Designing a minibinder against an interleukin family protein

An asparagine lies near the middle of this target site, its polar amide set beside an alanine and a leucine on a helical surface bordered by lysines and arginines. The target is an interleukin family protein from a laurasiatherian mammal, and the binder is a helical miniprotein of 64 residues.

Target sequence: MKASGLPICLLSAAFYLFWTPSAGLKTLHLGSCVINTNLQEMRSGFSEIRDSVQAKDEIIDIRILRKTESLQDTKPADQCCLLRHVLRLYLDKVFKNYQTPDQHILRKTSSLANSFLTIKKDLRLCHAHMTCPCGEEAMEKYSQILSHFEELTPQAAVVKALGELDILLQWMEEMK

Starting binder: MPSSPDDEERAALLAELIREFRRRIKSPSEFIFAAYLMISAYESGGSPDELRARFDEILDELSD

In silico complex, binder last:
């Protein structure tokens, strides 16, 4: 037995329980708004359906979520508002309108949408406490994302936006 | 089968909330979306109060 950890039996049990409950959680610092998200769980869930969803996207030369609109490249004061609007876009226009006979995909997208509702609620609390202001950069970047979405037919936009969830989840992962 | 009194309360509440979605949501696709969101919240271990709150949030997402 490797007892390399001091009191490995006691502290490792406590460390394991303490660590395990927070596994996959990430703290997002969006300016003054600080929230905890189940990001690893969301990324793992999307990875199970990514190939299937992205294979249905037939328009390969257009992207809705572009590098210039990323959270990391947005000044801290505008990050919360930008994310809040992007989550609203996904809930209002993507998850609600995505239809599939595949029960596995439907369950995974519903779990992702449920996680998005939780994040949106947390960001709304920041907004109510004046720690999620909507500055000019946030609104301009969201306007660009929405414009990219609206350039497509509704059906094509929904499929493409769902496939781009790995981009959005990566944006959140890159936050400090 | 629920394994505790809280599980029974949560399961009964889930069924009631889905029936209420059925009454209030006219679009079949929106009903399925709402139902799956509610089932996902239940499977994640939401308390009865959390499930009721999520029900309201889902209806808010579906309104104009």
């Amino acid at each position: 037995m490797k007892a390399s950890g001091l009191p490995i039996c006691l502290l490792s049990a406590a460390f394991y329980l303490f660590w395990t409950p927070s596994a996959g959680l990430k703290t997002l610092h969006l300016g003054s708004c600080v929230i905890n998200t189940n990001l690893q769980e969301m990324r793992s869930g999307f990875s199970e359906i990514r190939d299937s969803v992205q294979a249905k996207d037939e328009i390969i030369d257009i992207r809705i979520l572009r590098k210039t609109e990323s959270l990391q490249d947005t000044k801290p004061a505008d990050q919360c508002c930008l994310l809040r609007h992007v989550l609203r876009l996904y809930l209002d226009k993507v998850f609600k309108n995505y239809q599939t006979p595949d029960q596995h995909i439907l369950r995974k997208t519903s779990s992702l949408a449920n996680s998005f509702l939780t994040i949106k609620k947390d960001l709304r609390l920041c907004h109510a406490h004046m720690t999620c202001p909507c500055g000019e950069e946030a609104m301009e970047k969201y306007s660009q994302i929405l414009s990219h979405f609206e350039e497509l037919t509704p059906q094509a936009a929904v499929v493409k936006a769902l496939g781009e969830l790995d981009i959005l989840l990566q944006w959140m992962e890159e936050m400090k | 089968m629920p394994s505790s009194p809280d599980d029974e309360e949560r399961a009964a509440l889930l069924a009631e909330l889905i029936r209420e979605f059925r009454r209030r949501i006219k679009s079949p696709s929106e009903f399925i979306f709402a139902a799956y969101l509610m089932i996902s919240a239940y499977e994640s271990g939401g308390s009865p109060d959390e499930l009721r709150a999520r029900f309201d949030e889902i209806l808010d997402e579906l309104s104009d």

All structures and binding effects described here are computed, and none is measured. Mutations are always in the binder, whose second and third helices face the target. Each mutant is built on and compared with the current lead, the best design up to that point, beginning with the starting binder.

1. Would Leu37Gln strengthen how the binder grips the target? Prediction: No, it weakens the grip greatly. Leu37, on the second helix, packs against the target's Ala113, Asn114 and Leu117, whereas the glutamine mutant has no reliable bound position. The likely cost is burying a polar amide against a largely nonpolar patch.

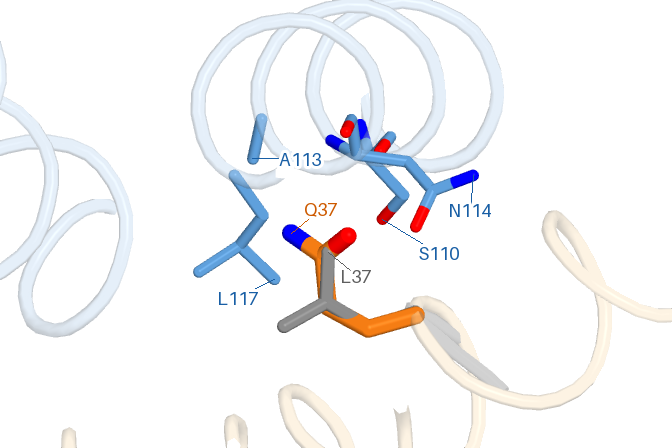
Leu37Gln overlaid on the lead's pose, with the old side chain gray, the new one orange, and target residues Ser110, Ala113, Asn114 and Leu117 blue. Only one of the repeated predictions is pictured each time, with dashes for its possible hydrogen bonds; a bond that most other predictions lack is treated as absent in the text.

2. Which direction does binding move with Phe33Gln? Prediction: Steeply downward. Phe33, a turn earlier on the same helix, rests against the target's Phe95 and Lys96. With glutamine, no convincing complex emerges. An aromatic ring can cover both a neighboring ring and a lysine's hydrocarbon stem, which a flexible amide probably cannot do.

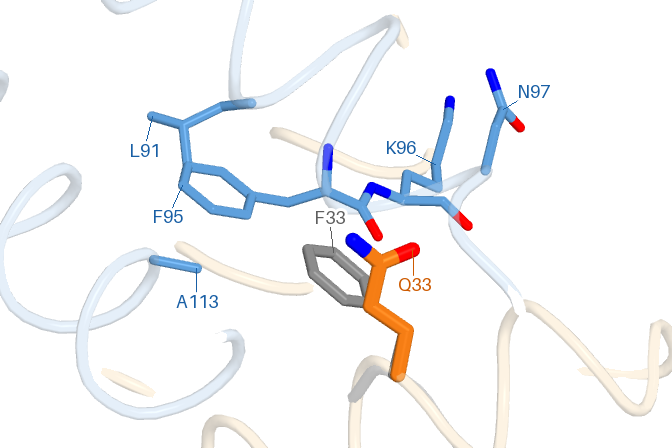
Phe33Gln overlaid on the lead's pose, near target residues Phe95 and Lys96.

3. What does Glu61Gln do to the binder's affinity for the target? Prediction: Raises it, and this mutant becomes the current lead. Glu61, on the third helix, forms a salt bridge with the target's Lys120 but sits close to the negative Asp92. Glutamine hydrogen bonds to both and still packs on the target's Leu91 and Leu117, so relief of charge repulsion is a plausible cause. The binder also gains salt bridges from Asp60 to target Arg124 and from Asp64 to target Lys120.

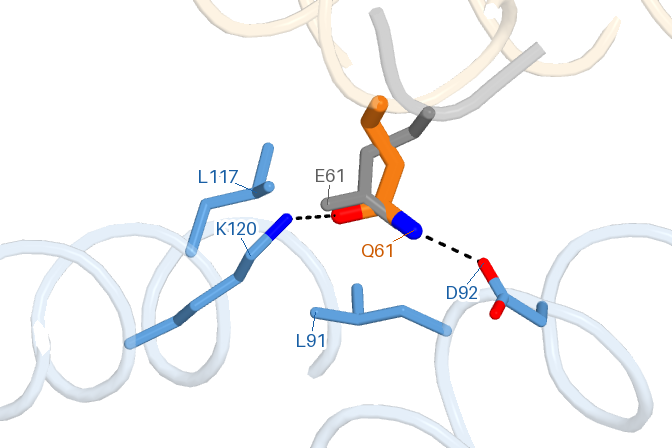
Glu61Gln with target residues Leu91, Asp92, Leu117 and Lys120.

4. Would Glu57Asp tighten the binder's hold? Prediction: Yes, it strengthens binding, and the mutation is carried forward. This third-helix position keeps its salt bridge to the target's Lys121, and aspartate now packs against that lysine too. The shorter side chain may make a snugger pair. Elsewhere, the binder's Glu30 stops packing on target Lys96.

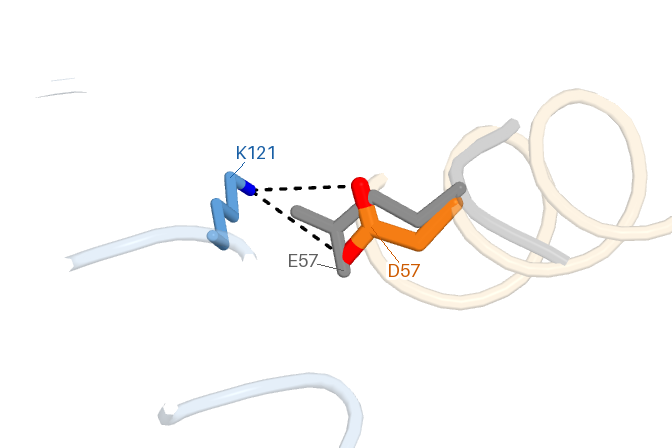
Glu57Asp beside the target's Lys121.

5. Which way does binding move with Glu30Asp? Prediction: Nowhere; it stays about flat, so the current lead stands. Either acid at this second-helix position forms a salt bridge with the target's Lys96, whose flexible side chain can presumably accommodate both lengths.

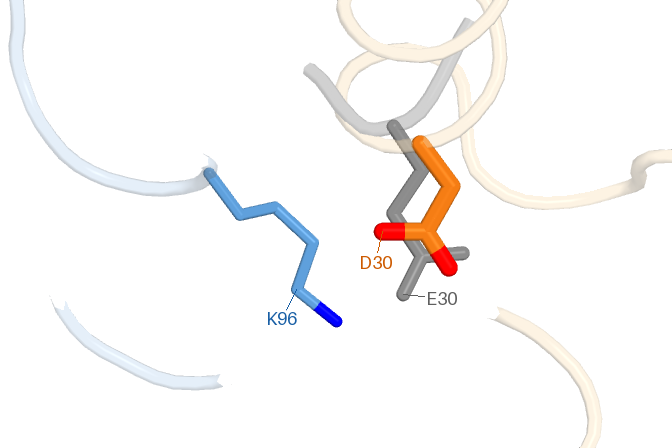
Glu30Asp beside the target's Lys96.

6. What does Leu37Asn do to affinity? Prediction: Lowers it sharply. In the current lead, Leu37 packs on the target's Ser110, Ala113 and Asn114, and its backbone hydrogen bonds to Asn114. The asparagine mutant cannot be placed on the target with confidence. Asparagine resembles leucine in outline, which suggests that shape is not enough without a nonpolar surface.

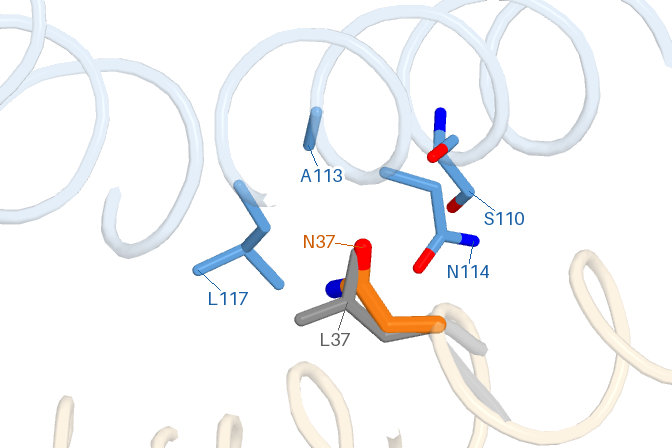
Leu37Asn overlaid on the lead's pose, near target residues Ser110, Ala113, Asn114 and Leu117.

7. Would Phe33Gln, Glu43Val and Gln61Ala together strengthen the grip? Prediction: No, they weaken it greatly. No dependable complex remains. The mutations remove the ring that meets the target's Phe95 and Lys96, the acid that pairs with its Arg107, and the amide that links its Asp92 and Lys120. Phe33Gln alone was very damaging in an earlier background and could suffice here, so little can be inferred about the other two.

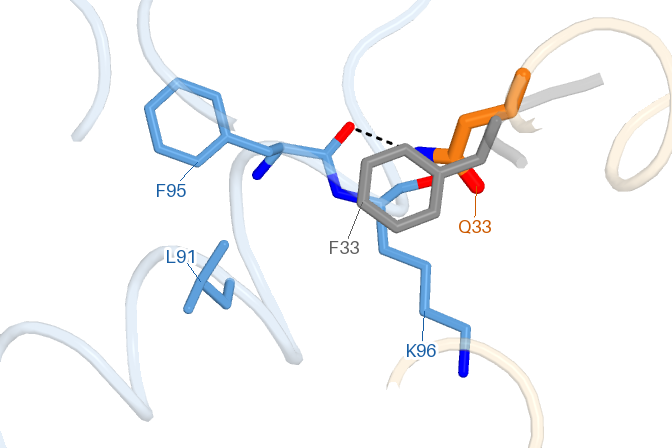
Phe33Gln near target residues Leu91, Phe95 and Lys96.

8. Which direction does binding move with Leu37Met? Prediction: It stays roughly level, and leucine is retained. Methionine preserves the packing on the target's Ser110, Ala113 and Asn114 and the backbone hydrogen bond, while also reaching its Leu117. The binder's Phe33 picks up contact with target Ala113. A flexible, nonpolar chain seems an adequate substitute, although the added contacts bring no clear gain.

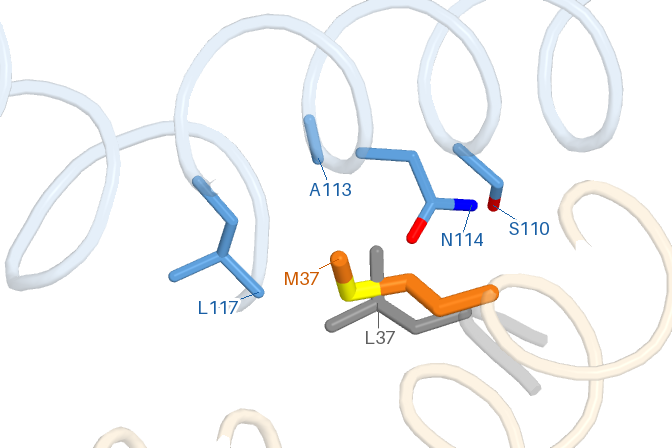
Leu37Met with target residues Ser110, Ala113, Asn114 and Leu117.

9. What does Ser40Tyr do to the binder's affinity? Prediction: Lowers it by a large margin. Ser40, on the second helix, packs on the target's Ser110 and hydrogen bonds to its Asn114. Tyrosine gives up both interactions, instead hydrogen bonding to target Ser111 and packing on Ser111 and Asn114, while the binder's Glu30 regains packing on target Lys96. The ring may be too bulky where the helices approach so closely.

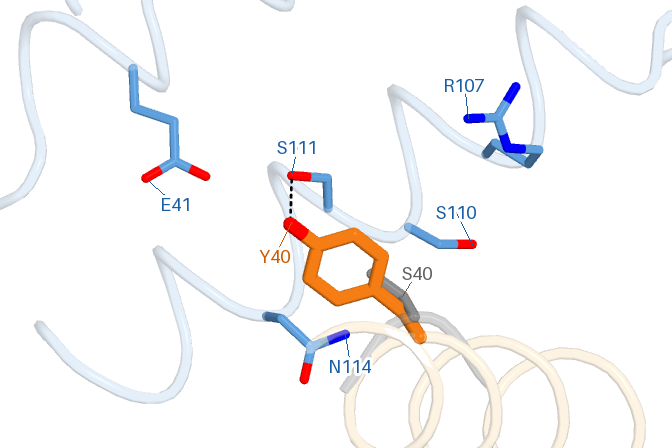
Ser40Tyr with target residues Arg107, Ser110, Ser111 and Asn114.

10. Would Leu37Lys improve the binder's grip? Prediction: No, it weakens the grip severely. Leucine's fit against the target's Ser110, Ala113 and Asn114 gives way to an uncertain binding arrangement. Lysine has a long nonpolar stem, but its charged tip is probably costly to bury, especially on an already positive surface.

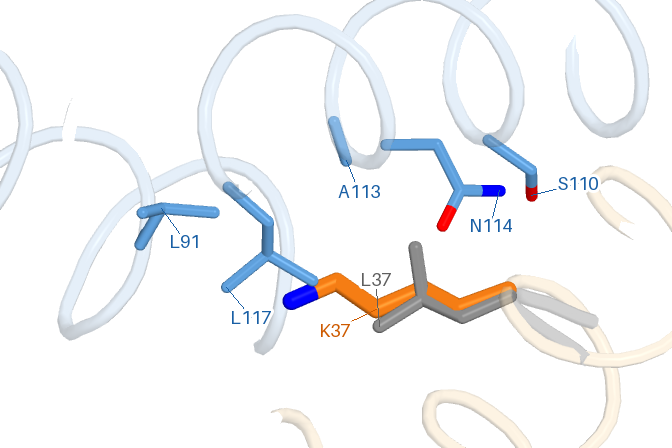
Leu37Lys overlaid on the lead's pose, near target residues Ser110, Ala113, Asn114 and Leu117.

11. Where does binding go with Glu43Gln? Prediction: Nowhere in particular, and the current lead is unchanged. Glu43, late in the second helix, forms a salt bridge with the target's Arg107, which glutamine only grazes. The pair probably contributes little, as is common when water can solvate both charges.

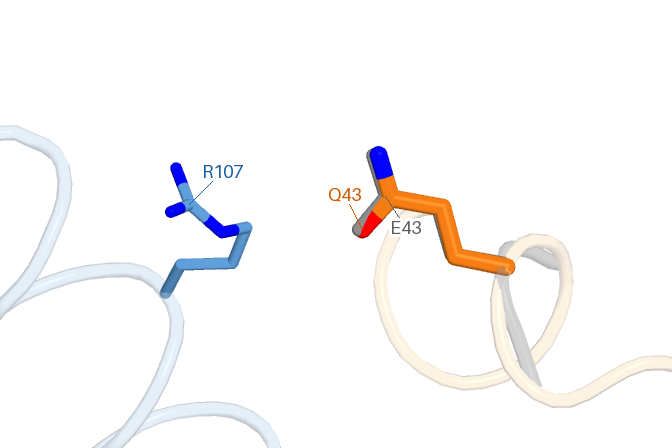
Glu43Gln beside the target's Arg107.

12. What does Tyr36Ile do to affinity? Prediction: Raises it, making this mutant the current lead. Tyr36, on the second helix, hydrogen bonds to the target's Gln103 and packs on its Leu106; isoleucine keeps only the packing. The binder's Arg54 gains packing on target Asn114, while its Leu37 loses contact with target Ala113. These contacts do not readily explain the gain, though a smaller side chain may let the helix settle differently.

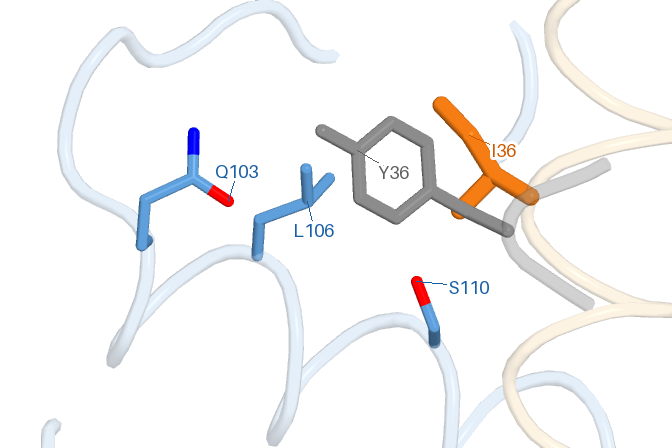
Tyr36Ile with target residues Gln103, Leu106 and Ser110.

13. Would Glu30Ser, Ala41Val and Asp60Glu together strengthen binding? Prediction: No, binding stays roughly where it was, and none is kept. Ser30 gives up the salt bridge to the target's Lys96, and Val41, like alanine, hardly meets its Asn114. Glu60 retains the salt bridge to target Arg124 and adds packing against it. The binder's Phe33 and Leu37 gain contact with target Ala113, while Leu37 leaves target Ser110. Small gains and losses may cancel.

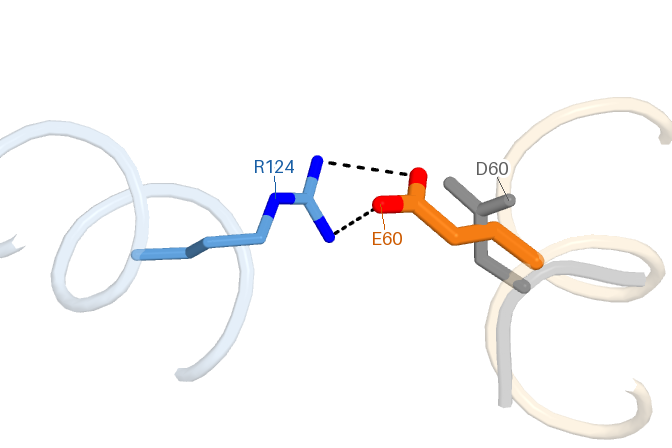
Asp60Glu beside the target's Arg124.

14. Which direction does binding move with Arg22Lys, Glu30Ser and Ser40Asn? Prediction: It stays about flat, so the current lead remains. Position 22, on the first helix, has no lasting target contact with either residue. Ser30 replaces the salt bridge to the target's Lys96 with a hydrogen bond. Where Ser40 now only packs on target Ser110, asparagine also packs on Ser111 and hydrogen bonds to Ser111, Asn114 and the backbone of Arg107. The richer network yields no net benefit in this combination, perhaps because these groups must first shed water.

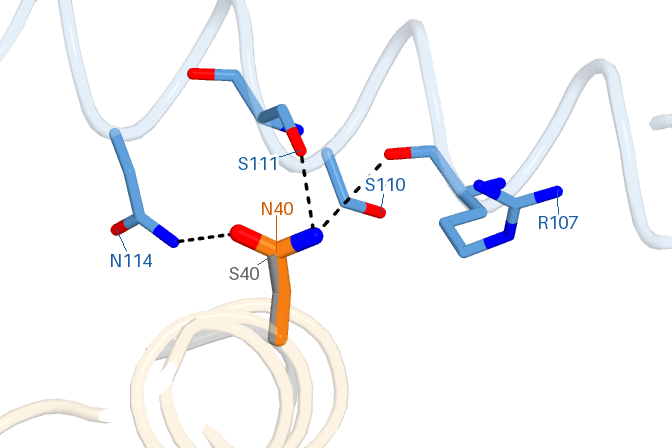
Ser40Asn with target residues Arg107, Ser110, Ser111 and Asn114.

15. What does Leu37Ile do to the binder's affinity? Prediction: Lowers it greatly. The backbone hydrogen bond to the target's Asn114 survives, but side-chain packing shifts from its Ser110 and Asn114 to Ala113 and Leu117. The binder's Arg54 also stops packing on Asn114. Isoleucine branches right beside the backbone, unlike leucine and methionine, so this position appears to demand a particular shape as well as nonpolar character.

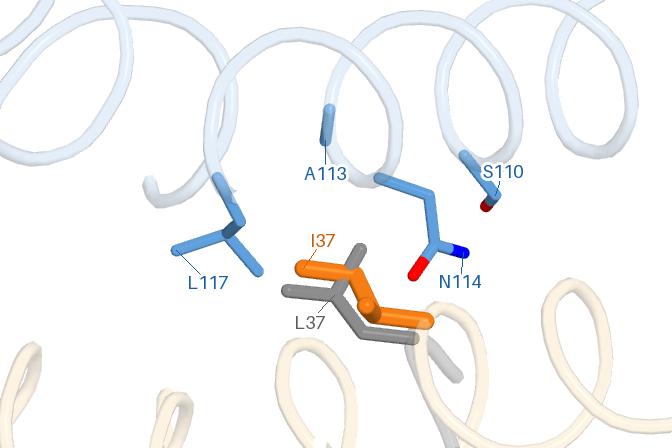
Leu37Ile with target residues Ser110, Ala113, Asn114 and Leu117.

16. Would Glu30Ser, Ser40Asn and Leu62Tyr together strengthen the grip? Prediction: Yes, they strengthen binding, and all three enter the current lead. Ser30 again trades a salt bridge for a hydrogen bond to the target's Lys96, and Asn40 again bonds to its Ser111, Asn114 and Arg107 backbone. On the third helix, Leu62 only brushes target Lys96, whereas tyrosine packs on Lys96 and Leu91 and hydrogen bonds to the Leu91 backbone. The binder loses Ile36's packing on target Leu106 and Asp64's salt bridge to target Lys120. Comparison with mutant 14 points toward Tyr62, but that mutant also carries Arg22Lys, and the tyrosine is not tested alone.

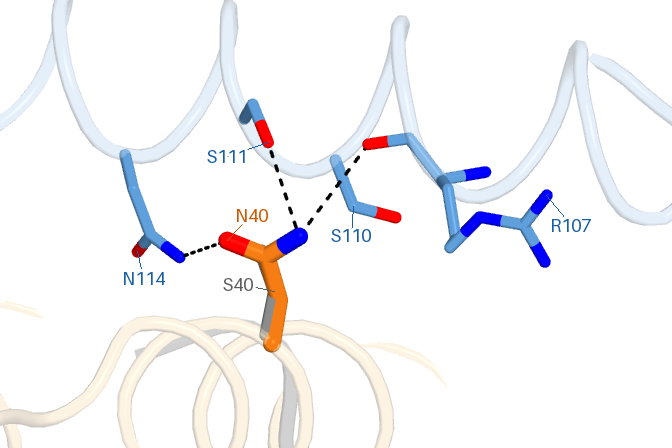
Ser40Asn with target residues Arg107, Ser110, Ser111 and Asn114.

17. Which way does binding move with Phe33Ser? Prediction: Far downward. Without the ring against the target's Phe95 and Lys96, the mutant has no trustworthy docked position. Serine is small and polar, and like glutamine it probably leaves this nonpolar surface poorly covered.

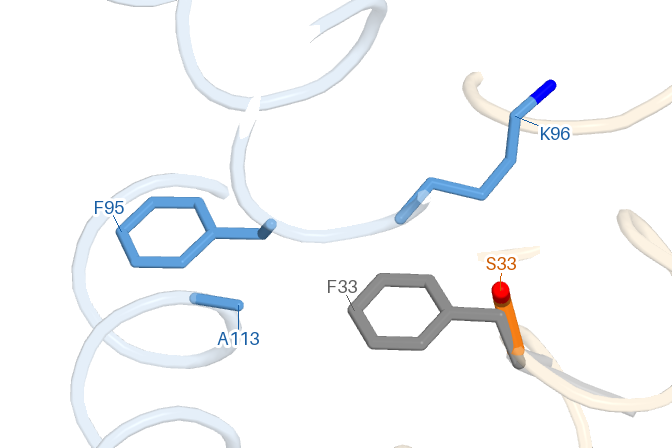
Phe33Ser overlaid on the lead's pose, near target residues Phe95, Lys96 and Ala113.

18. What does Arg54Tyr do to affinity? Prediction: Lowers it sharply. From the third helix, Arg54 hydrogen bonds to the target's Thr118 and Asn114 backbone and packs on its Asn114 and Leu117. Tyrosine retains only the Asn114 packing, and the binder's Asn40 loses its bonds to target Asn114 and the Arg107 backbone. A rigid ring apparently cannot match arginine's reach and multiple hydrogen bond donors.

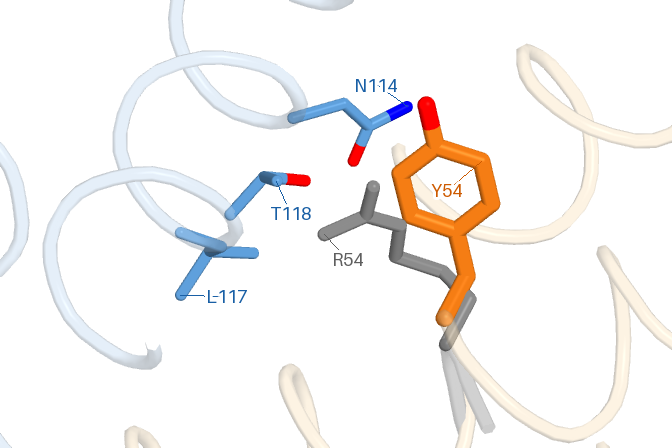
Arg54Tyr with target residues Asn114, Leu117 and Thr118.

19. Would Phe21Met, Ser29Lys and Ser44Gln together strengthen binding? Prediction: No, binding stays about where it was, and the current lead is kept. None of the original residues touches the target consistently, and neither does Met21 on the first helix. On the second helix, Lys29 packs on the target's Lys96 and hydrogen bonds to its Asn97, while Gln44 hydrogen bonds to its Ser111. These peripheral contacts may be too exposed to add much.

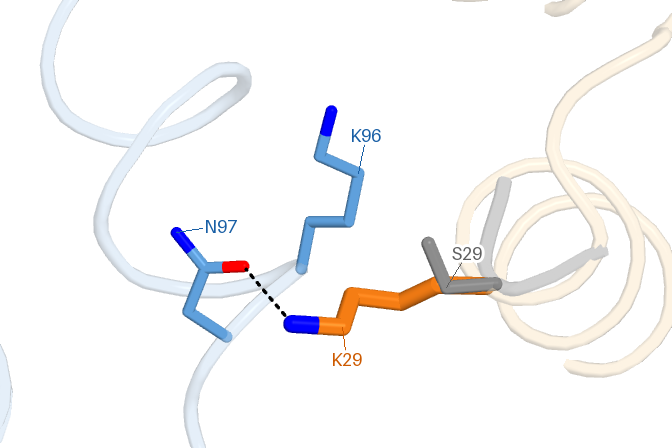
Ser29Lys with target residues Lys96 and Asn97.

The best design overall is mutant 16, which carries Glu30Ser, Tyr36Ile, Ser40Asn, Glu57Asp, Glu61Gln and Leu62Tyr. It is predicted to bind far better than the starting binder, and its interface is modelled with confidence.

Final binder: MPSSPDDEERAALLAELIREFRRRIKSPSSFIFAAILMINAYESGGSPDELRARFDDILDQYSD

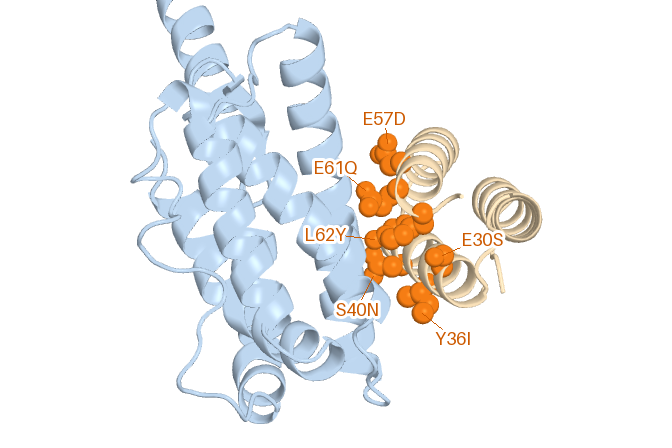
The whole final complex, with the target pale blue, the binder pale orange, and side chains that differ from the start as orange spheres.

For this target, the predictions favor two nonpolar anchors on the binder's second helix: Phe33 against the target's Phe95 and Lys96, and leucine or methionine at position 37 against its Ser110, Ala113 and Asn114. Around target Asn114 they favor Arg54, which also reaches Leu117 and Thr118, and a compact polar residue, serine or asparagine, at binder position 40.

Further along the third helix, they favor neutral Gln61 between the target's Asp92 and Lys120, an acid at position 60 facing its Arg124, and Tyr62 against its Leu91, the last supported only in combination. Aspartate at 57 and isoleucine at 36 each improve predicted binding, though neither makes a steady contact in the final model. The binder's salt bridges from positions 30 and 43 appear dispensable.

The predictions argue against polar replacements for Phe33, against polar, charged or beta-branched residues at 37, against tyrosine at 40 or 54, and against a negative charge at 61 beside the target's Asp92.